# Engineering a nanobody against the J domain of DnaJC30

The target was the J domain of mouse mitochondrial DnaJ homolog subfamily C member 30.

Target sequence: ALYELLGVPSTATQAQIKAAYYRQSFLYHPDRNPGSAEAAERFTRVSEAYLVLGSTILRRKYDRGL

Starting nanobody, numbered sequentially along the chain: EVQLVESGGGLVEAGGSLRLSCVASGLTISYWAMAWFRQVPGQEREFVSHINMRDGSTYYADSVKGRFTISRDNAKNAMYLQMNELKPDDTAVYYCAADAGRLRGPVSEDVILFWGQGTQVTVSS

The two are predicted to dock like this:
């Protein structure tokens, strides 16, 4: 789920996760997708995935619950 | 910053009712699995109920089934717990909880990613 939202494997490094977050945020940014509810949802879900995967503490908890 | 803020706790006589609210900021709770837990001092947090935010399906611990009802309001980014027929054994701090997966059956506190600060419920005899 969260790894798939960012388009990275579960073995990704923090650097790869950060790079994926920037890439996905750019692609679905509201400025590039005006009026698209689908892009707005994806942008939000990508940002919230990064709240977890971008934190080593939260990522560790998430990985344990897989 | 993610915050889950509980409210609605208080003192109530046995047999009474309370309605708890959990309002979230920094998360869109309809994309997350949401749950209520409770804790008596000196004990681990006990699972109470969860709701699947996509399909609305609910699950309840046996000790509260039939008396408590979990619900949501996506427009307010909120989750609720209606507690009826309260008993002294329901006395606890109640916590709002969020996890990134689908929850099934009883839930261990160990899988929860985000917690609220808690709201006290006290049921007098």

All structures and outcomes described here were predicted by a structural model, and none was verified by experiment.

## CDR1 and the hydrophobic face of CDR3

The edit Y31R replaced a CDR1 tyrosine that lay against target Glu41, Thr44 and Arg45. The variant scored below the starting design, which remained the parent sequence. Arg31 formed a salt bridge with target Glu48 but rested against the similarly charged Arg45. Binder Thr28 also lost a hydrogen bond to target Glu48, and binder Arg54 its salt bridge to target Glu41. Repulsion and these losses probably outweighed the new pairing.

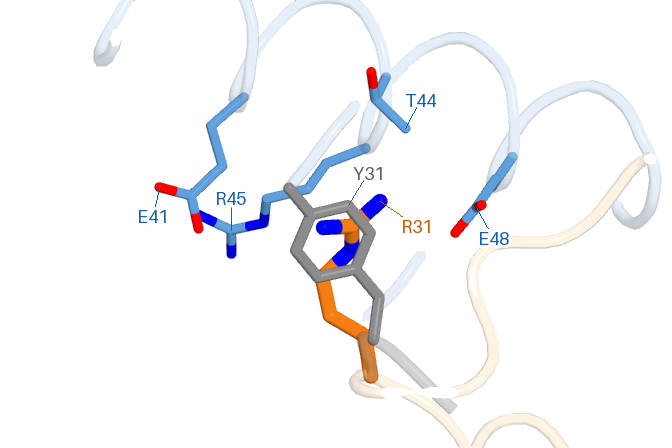
Y31R beside target Glu41, Thr44, Arg45 and Glu48, with the old side chain gray, the new one orange and target residues blue. Here and below, any dashes link polar atoms that lie close in one sampled model; a bond that most other predictions lack is treated as absent in the text.

W32K put lysine in place of the neighboring tryptophan, which hydrogen-bonded to target Glu48 and covered Val52. The edit was predicted to be strongly deleterious, and the nanobody could no longer be placed reliably on the target. Although lysine complements glutamate in charge, it probably could not replace a ring that offered both a hydrogen-bond donor and a broad nonpolar face.

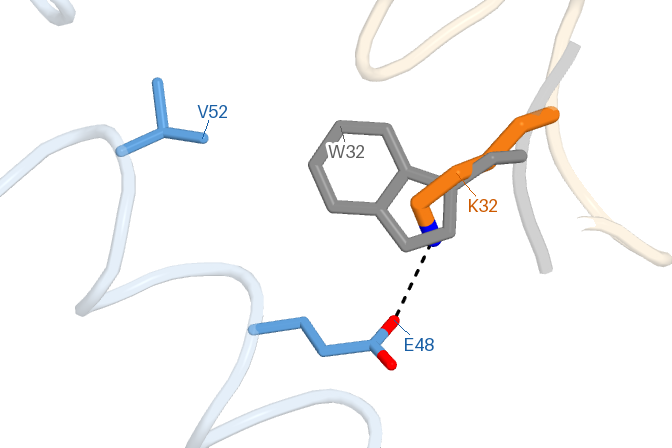
W32K with target Glu48 and Val52.

In CDR3, L113F altered a leucine nestled among target Val52, Lys61 and Tyr62. The result was a large predicted loss. No dependable binding geometry emerged. Since phenylalanine is also hydrophobic, the difficulty may have been fitting its larger, flatter side chain.

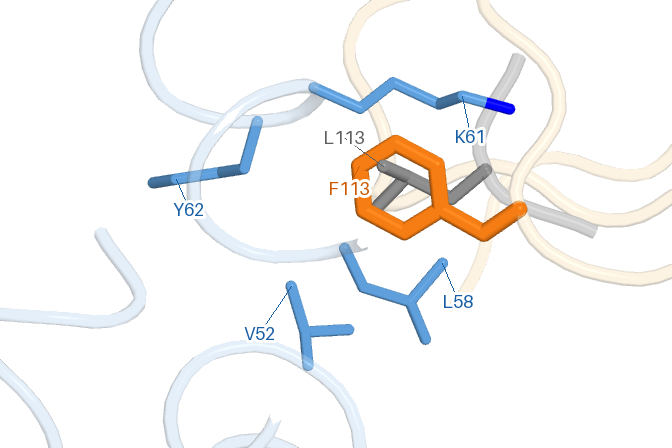
L113F among target Val52, Leu58, Lys61 and Tyr62.

One variant combined L27F and Y31R in CDR1, where Leu27 touched target Glu48 and Tyr31 lay along target Glu41, Thr44 and Arg45. It scored far below the parent sequence, and its position on the target was uncertain. Y31R alone had cost less, suggesting that phenylalanine added to the damage, although L27F was never tested separately.

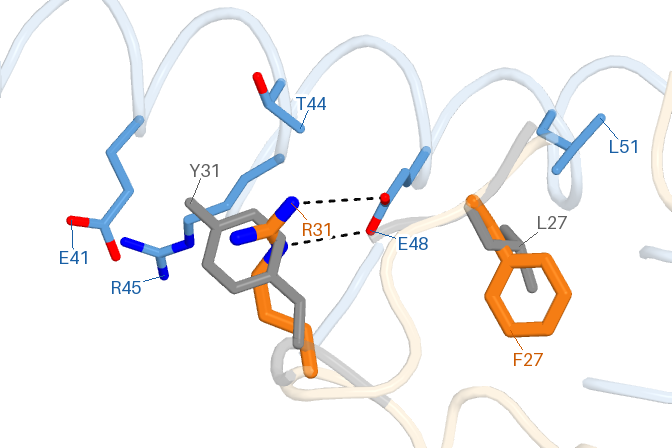
L27F and Y31R near target Glu41, Thr44, Arg45, Glu48 and Leu51.

## Loop positions outside the contact surface

A33S added a hydroxyl to a CDR1 alanine that had no lasting contact with the target. The edit was predicted to be neutral and was not kept. Ser33 likewise found no partner, which may explain the tolerance. Binder Phe114 lost its contact with target Val52 at no apparent cost.

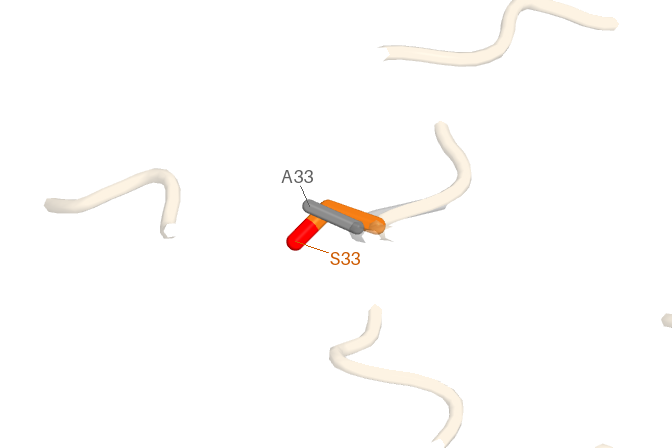
A33S, with no target residue close enough to show.

S57G in CDR2 and L103S in CDR3 were made together, at positions that did not steadily engage the target. The pair brought a predicted gain, and this variant became the parent sequence. Neither new residue made a stable contact, but binder Arg102 now met target Leu66, while binder Leu27 and Ala100 drew away from target Glu48 and Leu2, respectively. The loops may have settled differently, but neither edit could be credited alone.

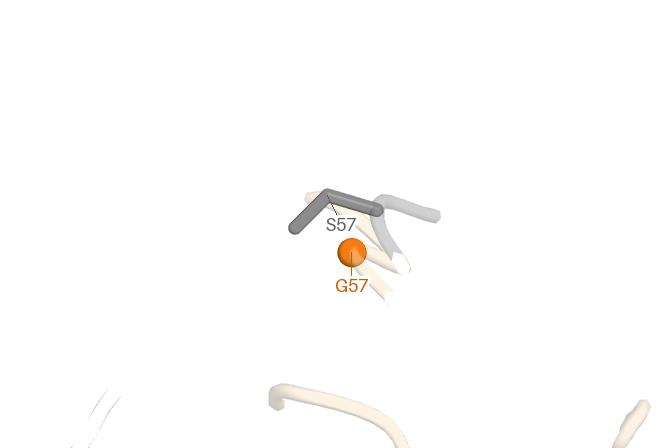
S57G, with no target residue within drawing distance.

## The contacts around target Glu48 and Val52

T28I changed a CDR1 threonine that hydrogen-bonded to target Glu48 through both backbone and side chain. By the score, the variant was far inferior to the parent sequence. Ile28 kept the backbone bond and leaned on target Thr44, but it had no hydroxyl to offer. Nonpolar contact was apparently a poor exchange for a hydrogen bond to the carboxylate.

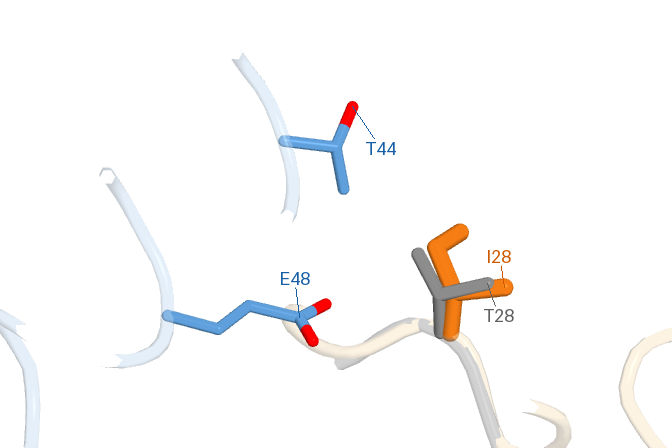
T28I beside target Thr44 and Glu48.

L113G removed the CDR3 side chain that sat among target Val52, Lys61 and Tyr62. This was predicted to be very harmful, and the model gave no trustworthy complex. Glycine probably left a cavity and loosened the loop. Together with L113F, the result suggested a site suited to the size and shape of leucine.

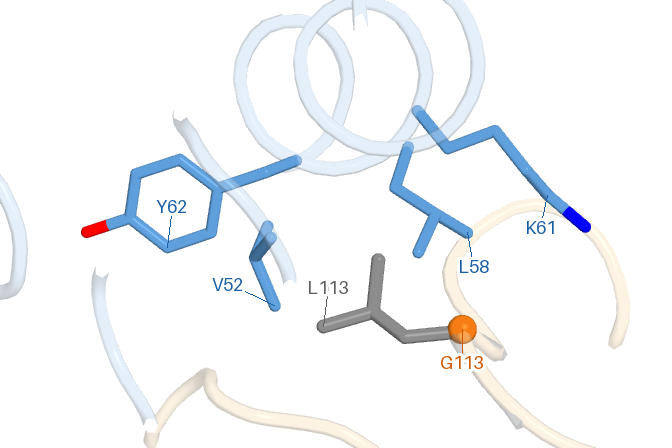
L113G superimposed on the earlier design's pose, with target Val52, Leu58, Lys61 and Tyr62.

T28P was paired with F114K. Thr28 had bonded to target Glu48, and Phe114 in CDR3 had rested on target Val52 and Leu58. A large predicted loss followed, with no reliable placement. Proline lacks both the hydroxyl and the backbone NH of threonine, while lysine would bring charge to a nonpolar patch. Either edit could have been responsible.

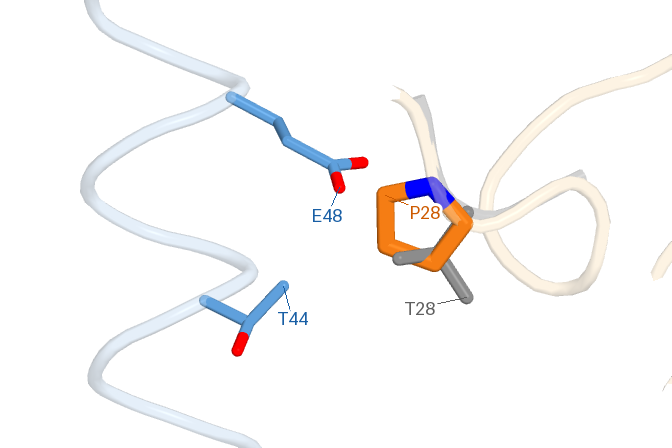
T28P overlaid on the earlier design's pose, beside target Thr44 and Glu48.

W32N substituted a small amide for the CDR1 ring that hydrogen-bonded to target Glu48 and pressed against both it and Val52. The variant scored far below the parent sequence, and its contacts could not be established. Asparagine, like lysine, can donate hydrogen bonds, so that ability seemed insufficient without the reach and surface of tryptophan.

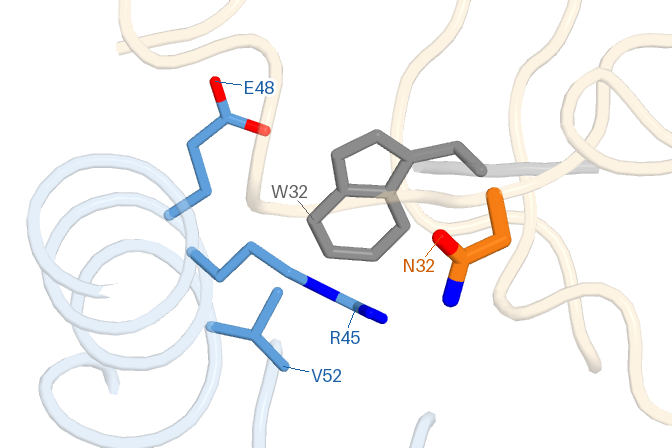
W32N laid over the earlier design's pose, with target Arg45, Glu48 and Val52.

T28V and Y31K jointly altered the CDR1 threonine bonded to target Glu48 and the tyrosine spanning target Glu41, Thr44 and Arg45. The combination was predicted to be highly deleterious and yielded no convincing binding arrangement. Valine, like isoleucine, lacks the hydroxyl, and lysine may have been repelled by target Arg45. Their separate effects were unknown.

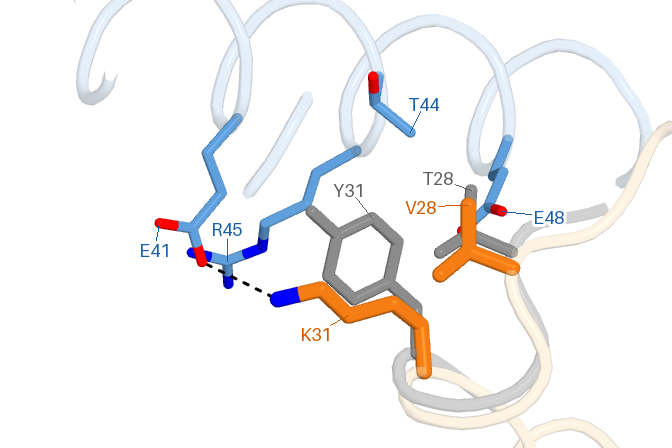
T28V and Y31K near target Glu41, Thr44, Arg45 and Glu48.

Y31K and F114K exchanged two aromatic residues for lysine. Tyr31 had covered target Glu41, Thr44 and Arg45, and Phe114 had covered target Val52 and Leu58. This variant was greatly inferior by the score, and its orientation was unresolved. Losing ring contacts in both CDR1 and CDR3 was a plausible cause, though the blame could not be divided.

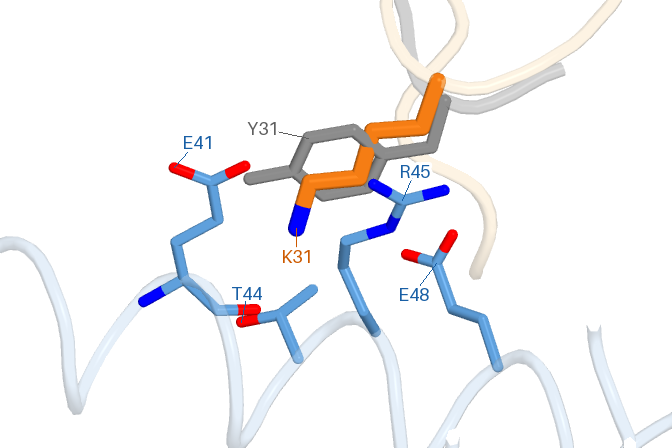
Y31K superimposed on the earlier design's pose, with target Glu41, Thr44, Arg45 and Glu48.

## The supporting loops and the CDR3 rim

N52L made a polar CDR2 position hydrophobic, where Asn52 had no persistent target contact. The edit was predicted to be beneficial and joined S57G and L103S in the parent sequence. Leu52 did not engage the target either, but binder Trp32 gained a contact with target Leu2. The leucine may therefore have acted indirectly, by adjusting the seating of CDR1.

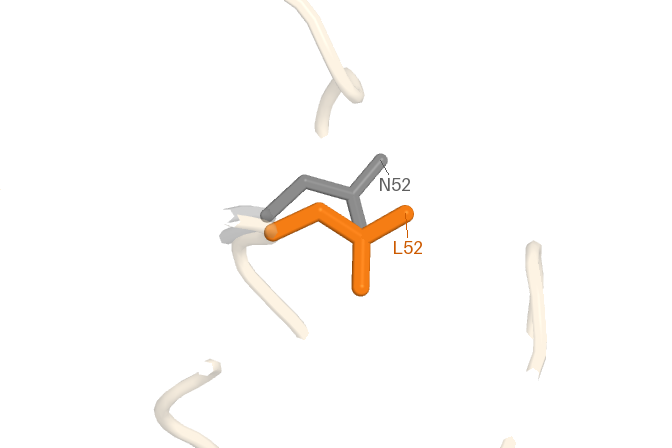
N52L, with no target residue near enough to appear.

D110E lengthened an acidic CDR3 residue that only grazed target Lys61 and Arg64. The variant scored about level with the parent sequence and was set aside. Glu110 brushed the same residues just as lightly, so the added reach apparently produced no useful salt bridge.

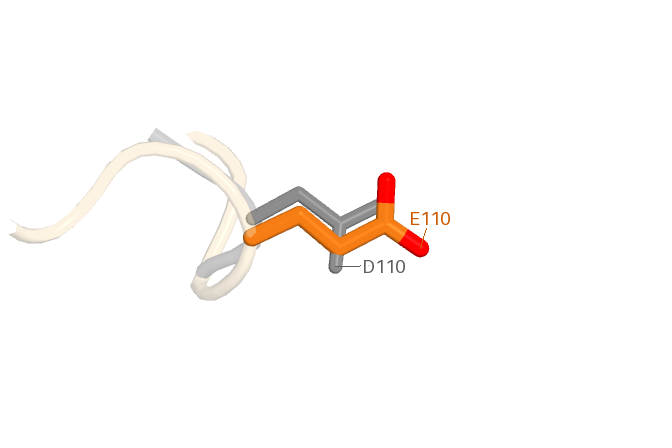
D110E, with no target residue close enough to be drawn.

V111L enlarged the adjacent CDR3 valine, which had only marginal contact with target Gly65. This variant scored above the parent sequence and replaced it. Leu111 lay against target Arg64, probably because the longer side chain could reach the nonpolar stretch of that arginine.

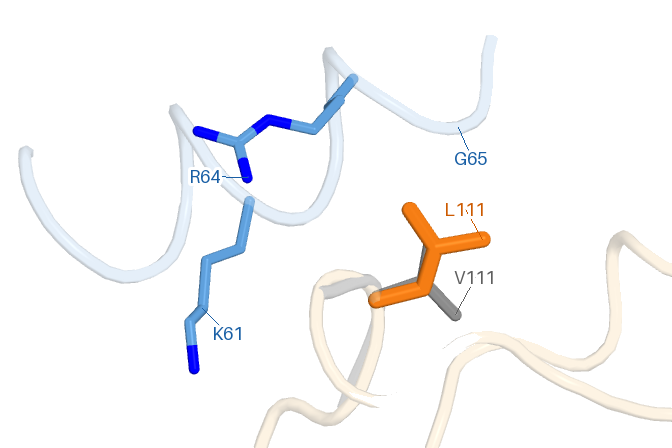
V111L beside target Lys61, Arg64 and Gly65.

M34L changed a CDR1 methionine that lacked any consistent target contact. The edit was predicted to be harmless but offered no advantage and was not retained. Leu34 also stayed out of the interface, and one hydrophobic residue presumably served about as well as the other.

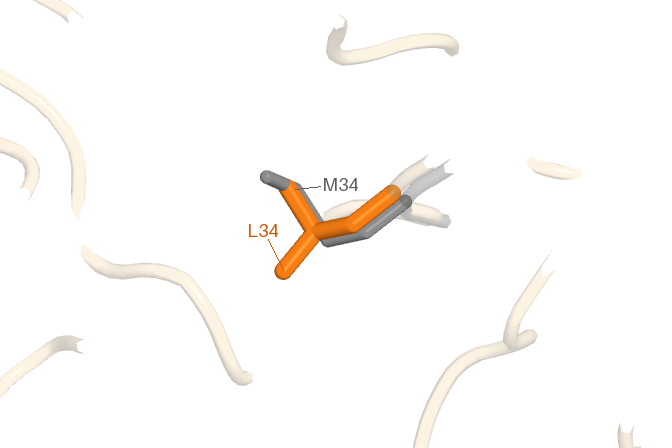
M34L, with no target residue in drawing range.

M53D introduced a negative charge in CDR2, at a methionine with no regular partner on the target. There was no clear predicted gain or loss, so the parent sequence stood. Asp53 found no partner either, which probably explained why so large a chemical change mattered so little.

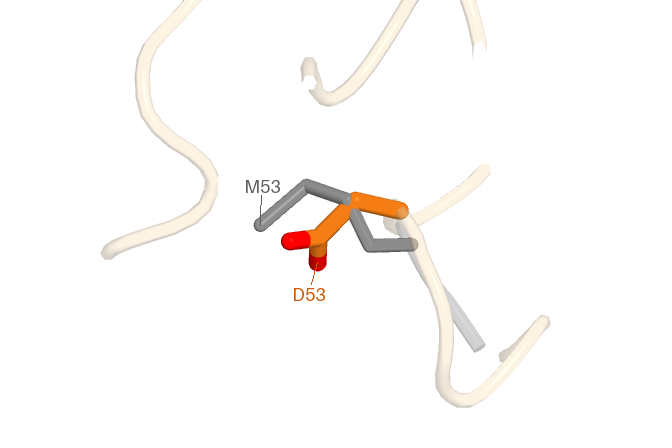
M53D, with no target residue near enough to show.

## The interface as a whole

The best design carried N52L, S57G, L103S and V111L. It scored far above the starting nanobody, and its interface was predicted with confidence.

Final sequence: EVQLVESGGGLVEAGGSLRLSCVASGLTISYWAMAWFRQVPGQEREFVSHILMRDGGTYYADSVKGRFTISRDNAKNAMYLQMNELKPDDTAVYYCAADAGRSRGPVSEDLILFWGQGTQVTVSS

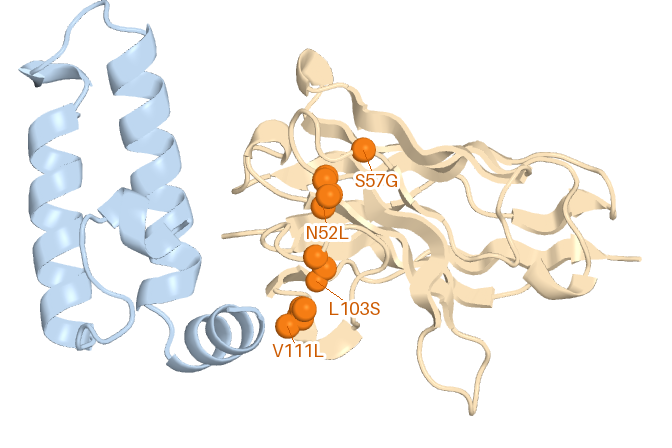
The final complex, with the target pale blue, the binder pale orange and the side chains that differ from the start as orange spheres.

In CDR1, the predictions favored a hydroxyl at position 28 and a tryptophan at 32, both hydrogen-bonded to target Glu48, with the tryptophan also covering target Leu2 and Val52. At position 31 they preferred tyrosine, lying along target Glu41, Thr44 and Arg45, to a positively charged side chain.

In CDR3, they favored a closely fitted hydrophobic face: leucine at 113 among target Val52, Lys61 and Tyr62, and leucine at 111 reaching target Arg64. Binder Phe114 covered target Val52 and Leu58, although it was only ever replaced alongside another edit. Binder Ile112 added a backbone hydrogen bond to target Lys61, binder Ala100 touched target Tyr62, and binder Arg102 hydrogen-bonded to that tyrosine and met target Leu66. These three positions were never edited.

The predictions argued against removing the hydroxyl at 28, giving up the ring at 32, placing positive charge beside target Arg45, or markedly resizing residue 113. They favored preserving this core and refining the rim and supporting loop positions, where all the predicted gains arose.